# Interface mutations in a minibinder against a Bacillales cupin

The target was a cupin from Bacillales.

Target sequence: MKFFRFDEEVKRSITAFNSRNVGISPIMKSAAPSQIGCMHFSGDSVLGMHPATCPQLFLVTDGSGWVKLRGEDPVPVEAGTAVFWETGEEHESGSANGMTAFVMEGEHFSPEKFMPALTPVKYNKN

Starting binder sequence: DKDGEPKRIIQYVWMAFYKDKDGKDRKALVVINLTVPLSITDEDKIDLAALKYPLLAVEALRENPDLPELVVNAEFSEDFLN

Co-folded model of the target and the binder:
């Protein structure tokens, strides 16, 4: 499981074509179009442990939540965080207060080419 | 002409950050599915053409800023580069 960022802090301002007040954070470029779906996590939600059937990007766009691998502690995620799972990684996700995430499923993802890496913050209750 | 020319689809995904008509900070996921003839191999030219579509998408999003995503299906045209 790997983490990346696409928040406003890493955006590129666009001035091409006389543009103003717009920036973009690159996420992906692929020669093989992926399937893209939107997931709405309500409060106190869990999407239970299951394996990734293909490479998967989990793009948190609003709210906050957590992700985890089987046998590991949850890792907090927030808007602007991308989570990458390789084929076969068993993972679970959820949200206490609600989260919106876009899920991209496809082949040969290279998220490190487009997004800065993010070092995950360990969950600590004390 | 749509007859017989081999083509490929290149998918681009960006998070767009923009100000709406009221000056409020907004964001949306922009997905561009760009159809490109196989004869066109200049990746920088293709990427520059692809950049035009998120700008057009932002204009549409400013009219409806509650949209979390906009998907654009387009064909490559060198006319956008001039």
């Amino acid at each position: 499981m790997k983490f990346f960022r696409f928040d406003e802090e890493v955006k590129r301002s666009i001035t091409a074509f006389n543009s103003r007040n717009v920036g973009i954070s690159p996420i992906m470029k692929s020669a093989a179009p992926s399937q893209i779906g939107c997931m709405h996590f309500s409060g106190d939600s869990v999407l239970g442990m299951h394996p990734a059937t293909c490479p998967q990007l989990f793009l948190v766009t609003d709210g906050s939540g957590w992700v985890k691998l089987r046998g590991e502690d949850p890792v907090p995620v927030e808007a602007g965080t991308a989570v990458f799972w390789e084929t076969g990684e068993e993972h679970e996700s959820g949200s206490a207060n609600g989260m919106t995430a876009f899920v991209m499923e496809g082949e040969h993802f290279s998220p490190e080419k487009f997004m800065p890496a993010l070092t995950p913050v360990k969950y600590n209750k004390n | 002409d749509k007859d017989g020319e081999p083509k490929r689809i290149i998918q681009y995904v960006w998070m767009a950050f923009y100000k709406d008509k009221d000056g409020k900070d907004r964001k949306a996921l922009v997905v561009i599915n760009l159809t490109v003839p196989l004869s066109i191999t200049d990746e920088d030219k293709i990427d520059l053409a692809a950049l035009k579509y998120p700008l057009l998408a932002v204009e549409a999003l400013r009219e409806n800023p509650d949209l979390p995503e906009l998907v654009v299906n387009a064909e490559f045209s060198e006319d956008f580069l001039n």

All structures and outcomes here were computed, and none was measured experimentally.

## The binder's three strands

The first variant combined I10->H and F17->K in the binder's first strand. I10 had rested against target K29, while F17 had touched target D7, E8 and K11 and formed a backbone hydrogen bond with target G23. Predicted affinity decreased sharply, and the starting design remained the parent. No reliable bound arrangement emerged, so neither new residue could be assigned contacts. Replacing two hydrophobic side chains with polar ones may have removed essential packing.

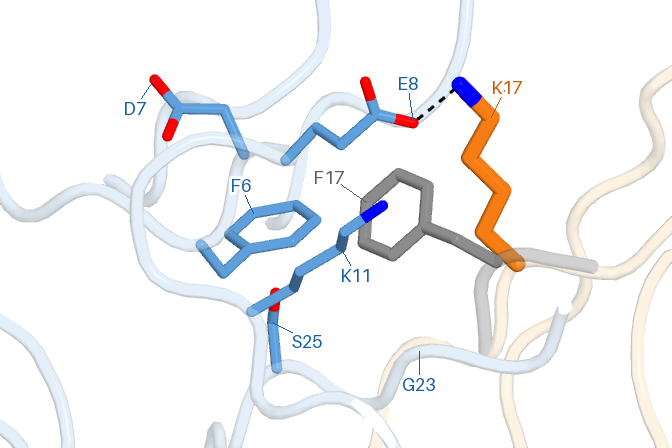
F17->K is shown near target D7, E8, K11 and G23, with the old side chain gray, the new one orange and target residues blue. The close-ups each come from a single predicted structure, whose polar contacts are dashed; only those that persist from model to model count as bonds in the text.

M15->L was next paired with L29->Y in the second strand. M15 had contacted target F6 and T61 and bonded to the backbone of target S25; L29 had touched target F102. The modelled interface deteriorated, and the variant was dropped. L15 lost T61, whereas Y29 reached target F6, I27, L59, T61 and F102 and hydrogen-bonded to T61. More contacts did not mean a better fit, perhaps because the ring crowded the site.

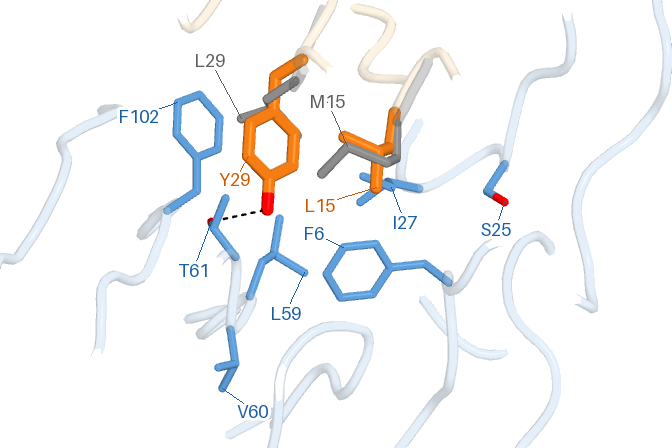
M15->L and L29->Y are shown with target F6, I27, L59, T61 and F102.

Another variant joined M15->L, at the contact with target F6 and T61, to E69->K in the third strand, where the glutamate lay against target F102. Predicted affinity was essentially unchanged, so the parent stayed. L15 again lost T61, and K69 still touched F102. Charge seemed to matter little at position 69, and the tolerance of L15 pointed to Y29 as the likelier liability in the preceding variant.

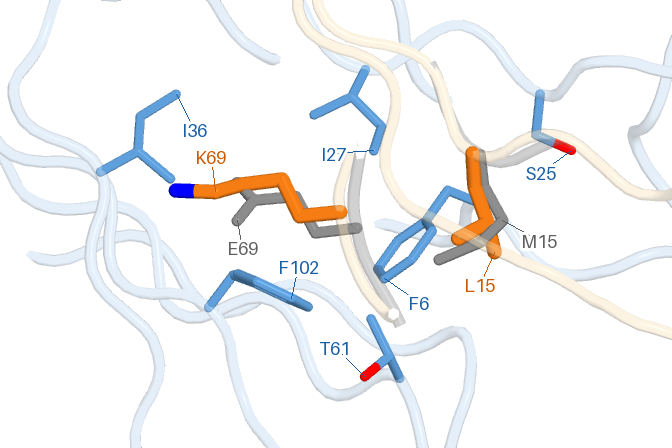
M15->L and E69->K are shown with target F6, T61 and F102.

Y18->W altered a first-strand residue that only grazed target N21 and V22, and E69->Q altered the neighbour of target F102. The modelled interface was about as good as the parent's, and neither mutation was kept. W18 settled against V22, while Q69 had no persistent contact. These differences were either minor or offset each other.

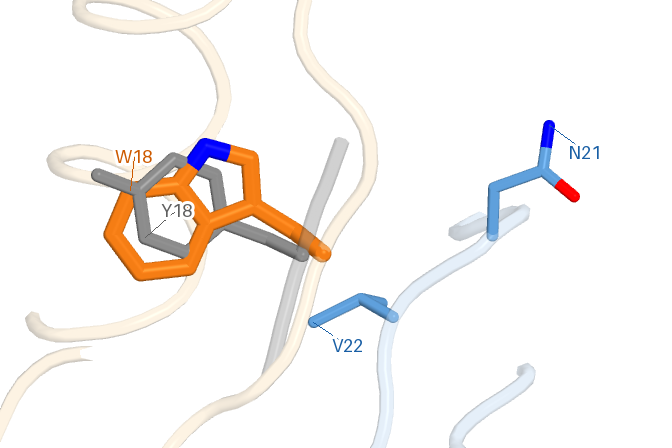
Y18->W is shown beside target N21 and V22.

Y12->L and F17->L replaced two aromatic residues of the first strand, which had touched target K29 and target D7, E8 and K11, respectively. Predicted affinity was lower, and the parent was retained. L12 still met K29, but L17 no longer reached D7. Elsewhere, binder E43 lost its salt bridge to target K29, and binder W14 lost target P26. The smaller side chains may have supported the strand less well.

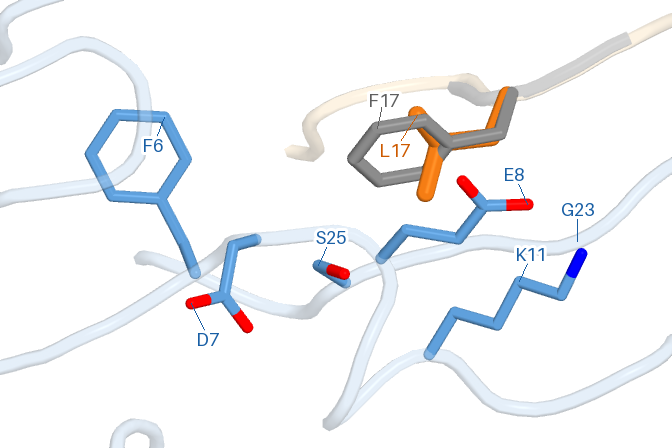
F17->L is shown with target D7, E8, K11 and G23.

## The first two strands and the helix

Q11->Y was combined with K52->M in the helix. Q11 had touched target M28 and P33 and hydrogen-bonded to target S30 and S34, while K52 had lain against target F17. Predicted affinity held roughly level, and the parent stood. Y11 kept the backbone bond to S30 and covered target A31, A32 and P33, which possibly compensated for the lost bonds to S34. M52 preserved the contact with target F17, suggesting that it depended on hydrocarbon length more than charge.

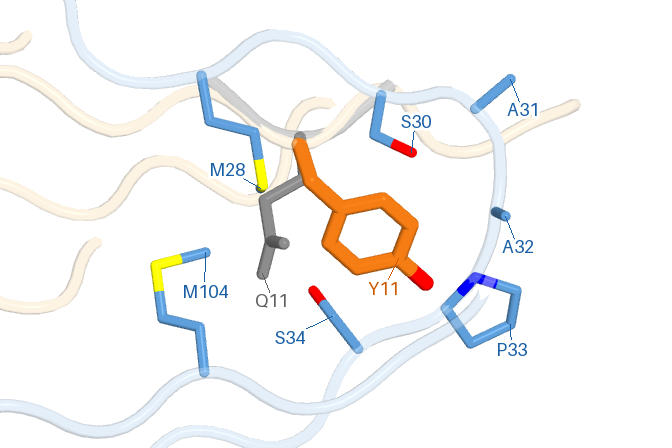
Q11->Y is shown with target S30, A31, A32, P33 and S34.

M15->I changed the residue next to target F6 and T61, and E43->F changed a helix residue that formed a salt bridge with target K29. The modelled interface deteriorated, so both were discarded. I15 exchanged T61 for target I27, and F43 made no lasting contact. Loss of the charge pair was a plausible cause, although the branched isoleucine could also have contributed.

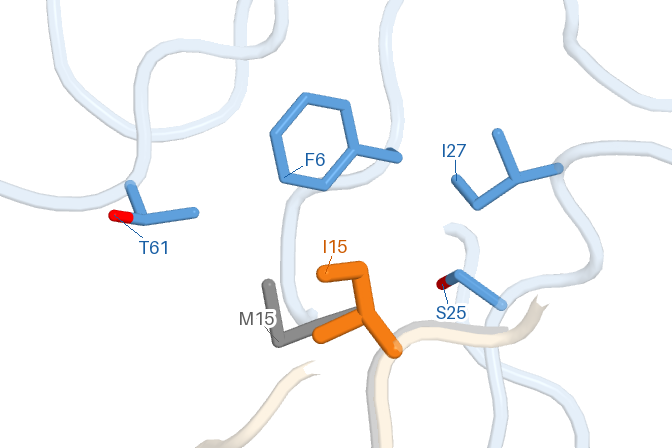
M15->I is shown with target F6, S25, I27 and T61.

F17->L, at the contact with target D7, E8 and K11, was then tested with L48->E, at a helix position that just brushed target F17. Predicted affinity decreased, leaving the parent in place. L17 again fell short of D7, and E48 did not engage the target. Two setbacks sharing F17->L suggested that binder position 17 needed a larger or aromatic side chain, though neither isolated it.

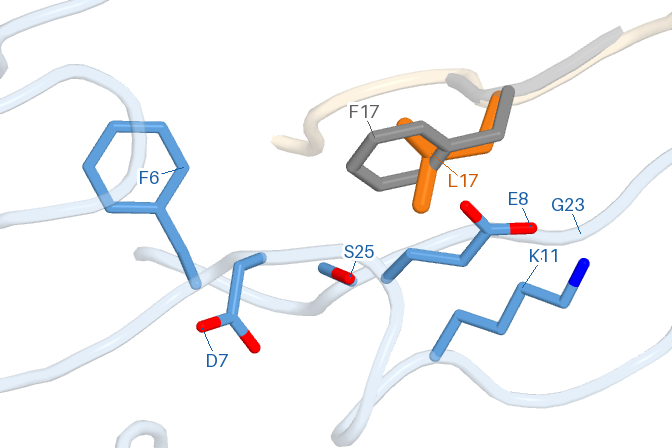
F17->L is shown against target D7, E8 and K11.

K19->L and K27->P replaced a lysine in each of the first two strands. K19 had touched target N21 and bonded to its backbone; K27 had hydrogen-bonded to the target T61 backbone and formed a salt bridge with target D62. Predicted affinity was far lower, and the variant was rejected. L19 kept its contacts, but P27 lost both polar interactions, and binder D25 came close to the like-charged target E8. Proline was the likelier culprit, since it also lacks the backbone NH used in strand pairing.

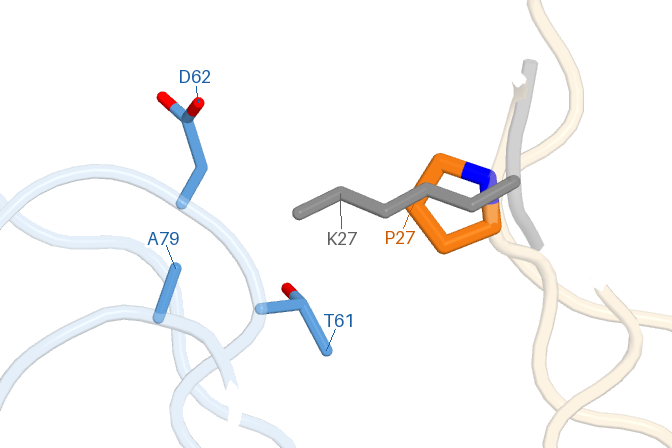
K27->P is shown near target T61, D62 and A79.

I9->L in the first strand accompanied L51->Y in the helix, where the original residues had touched target P33 and I14, respectively. The modelled interface changed little, and the parent was kept. L9 only skimmed target S30 and A31, while Y51 contacted target I24 in place of I14. Both positions appeared to allow some rearrangement.

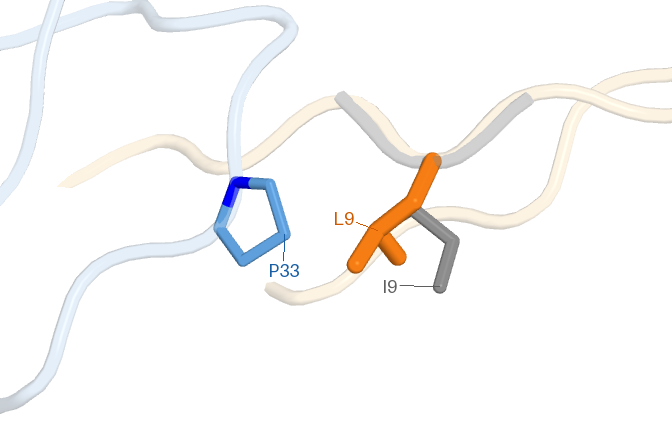
I9->L is shown beside target P33.

F17->Y and K19->N modified the first strand where it met target D7, E8 and K11 and target N21, respectively. Predicted affinity remained comparable, and neither was carried forward. Y17 preserved the phenylalanine's contacts and added a hydrogen bond to the target F6 backbone, consistent with the ring being what mattered. N19 retained only the backbone bond to N21, so the lysine side chain seemed dispensable.

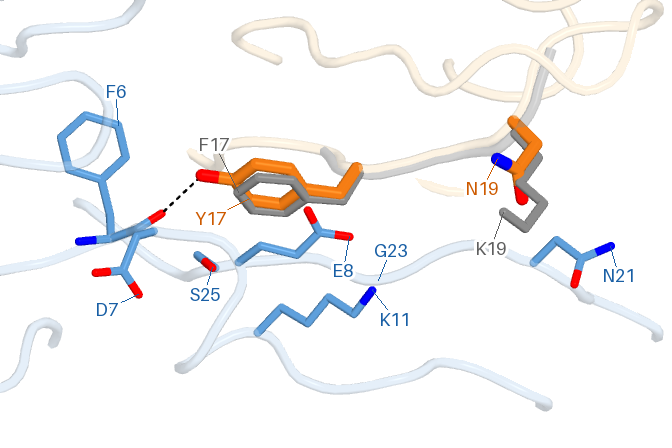
F17->Y and K19->N are shown with target F6, D7, E8, K11 and N21.

## The hydrophobic face of the target sheet

V13->A was paired with E69->F. V13 had touched target I27, M28 and M104 and bonded to the backbones of the first two, while E69 had lain against target F102. The modelled interface improved, and this variant became the parent. A13 retained all the valine's partners, F69 contacted target I36 as well as F102, and binder L29 gained target L59. An aromatic ring probably suited this nonpolar patch better than glutamate, lysine or glutamine, although the two mutations were not separated.

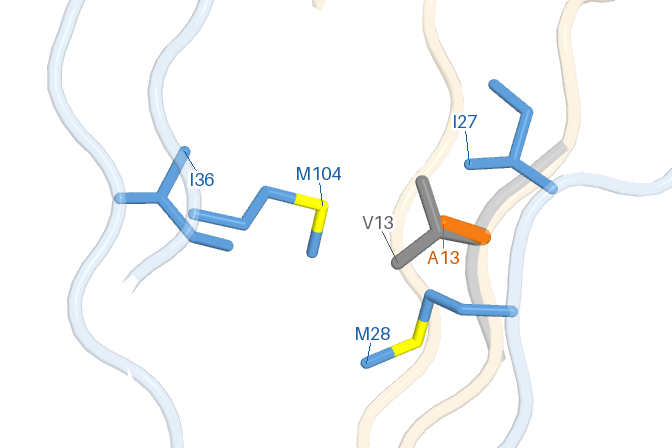
V13->A is shown with target I27, M28, I36 and M104.

On this parent, Q11->I was combined with S77->P. Q11 had touched target M28 and hydrogen-bonded to target S30 and S34, whereas S77 sat in a loop without regular target contact. Predicted affinity decreased steeply, and both were dropped. I11 lost the bond to S34, and P77 stayed clear of the target. The salt bridge from binder K27 to target D62 also disappeared, as did the contacts of binder L29 with target L59 and binder F69 with target I36. Because Y11 had been tolerated without bonding to S34, a wider shift caused by isoleucine's branching or the proline seemed more likely.

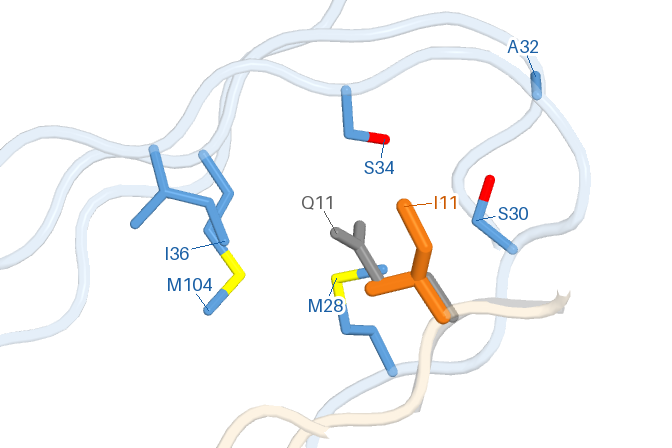
Q11->I is shown with target M28, S30 and S34.

A13->V restored the valine facing target I27, M28 and M104, while P54->L changed a helix residue in marginal contact with target I24. Predicted affinity increased, making this variant the new parent. V13 had the same partners as alanine, and L54 sat firmly against I24. Binder Y18, L48 and L51 gained contacts with target V22, F17 and I14, respectively. Replacing proline may have regularised the helix and added hydrophobic packing, though valine could also have filled its site better.

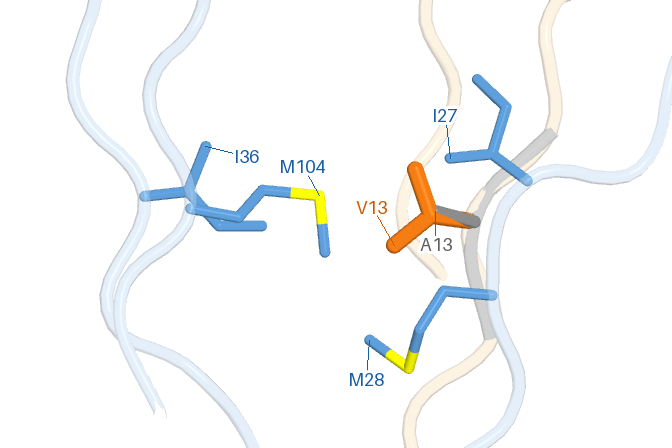
A13->V is shown with target I27, M28, I36 and M104.

## The first two strands and the loop before the helix

I9->T changed the residue touching target P33, and I40->E changed a loop residue with no stable target contact. Predicted affinity was much the same, so the parent stayed. T9 still reached P33, and E40 remained outside the interface. Position 9 apparently did not require a large hydrophobic side chain.

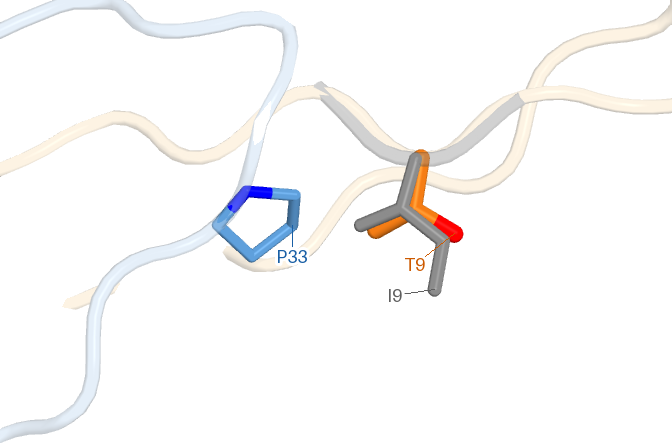
I9->T is shown next to target P33.

I40->E in that loop was also tested with F17->W, at the contact with target D7, E8 and K11. The modelled interface neither improved nor deteriorated appreciably, and the variant was not adopted. E40 again made no contact. W17 kept the existing partners, extended over target G23 and I24, and hydrogen-bonded to target S25. The site seemed to accept a larger ring without rewarding it.

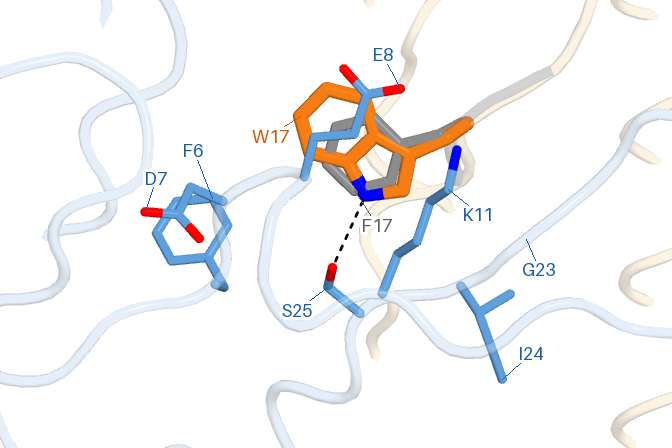
F17->W is shown with target D7, E8, K11, G23, I24 and S25.

M15->L, beside target F6 and T61, was combined with L38->E at another loop position away from the target. Predicted affinity stayed near that of the parent, which was retained. L15 kept F6 and the backbone bond to target S25 but lost T61, and E38 found no partner. This again suggested that position 15 could spare the T61 contact.

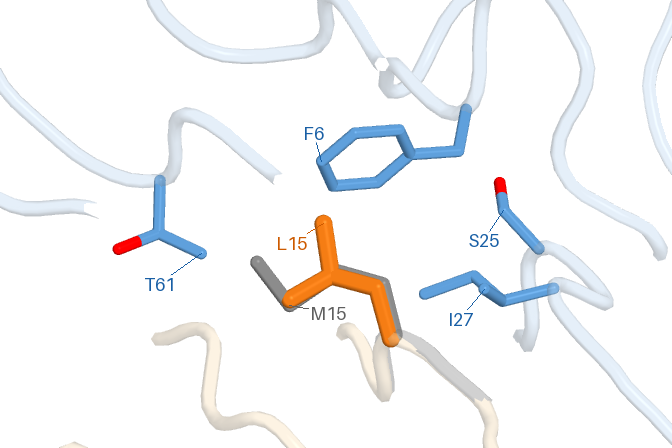
M15->L is shown with target F6, S25 and T61.

W14->I and K27->I replaced residues in the first and second strands. W14 had covered target I24 and P26, and K27 had bonded to the target T61 backbone and D62. Predicted affinity was lower, and neither mutation was kept. I14 reached only I24, I27 of the binder lost contact with the target, and binder Q11 lost a hydrogen bond to target S34. Both replacements of K27 thus accompanied setbacks, supporting a role for its charge, although the smaller side chain at position 14 may have shared the blame.

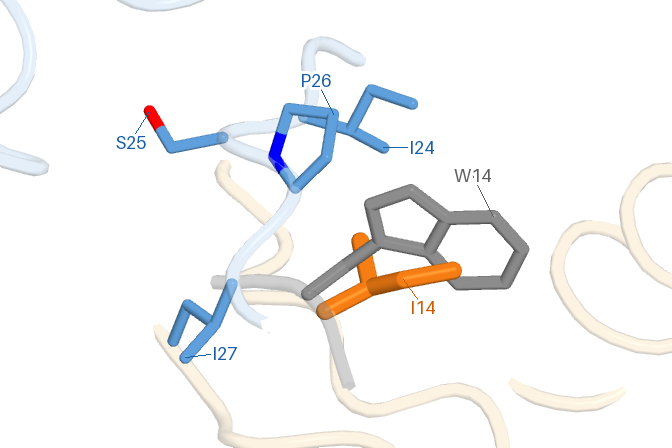
W14->I is shown with target I24, S25, P26 and I27.

## The complex and the target's preferences

The best design was the variant made by A13->V and P54->L. With valine restored, it differed from the start only by P54->L and E69->F. Its predicted affinity was far higher than that of the starting design, and its interface was modelled with confidence.

Final binder sequence: DKDGEPKRIIQYVWMAFYKDKDGKDRKALVVINLTVPLSITDEDKIDLAALKYLLLAVEALRENPDLPFLVVNAEFSEDFLN

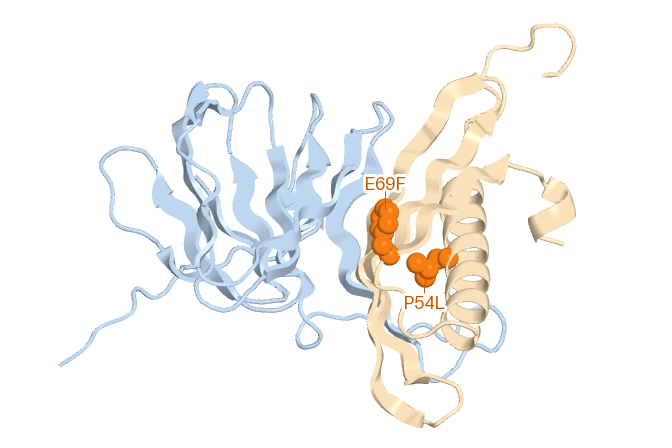
The whole final complex is shown with the target pale blue, the binder pale orange and the side chains that differ from the start as orange spheres.

The predictions favored a binder strand, spanning positions 11 to 19, that paired through its backbone with the target between N21 and S30. Along it, they favored a small hydrophobic residue at 13, methionine or leucine at 15, and an aromatic ring at 17 against target D7, E8 and K11. The best design also kept Y12 and W14. Beyond this strand, the preferred arrangement placed binder L29 and F69 on the nonpolar patch of target I36, L59 and F102, and binder L54 against target I24. Charge pairs completed it, with binder K27 at target D62 and binder E43 and D47 at target K29.

Binder positions 9, 18, 19, 38, 40, 51 and 52 tolerated the changes seen in the neutral variants. Since mutations came in pairs, the cautions were inferences: the predictions argued against leucine or lysine at 17, tyrosine at 29, removal of the charge at 27 or 43, proline in the second strand, and the combination of I11 with P77. They favored covering the target's hydrophobic patches with well-fitting side chains while preserving the strand pairing and salt bridges.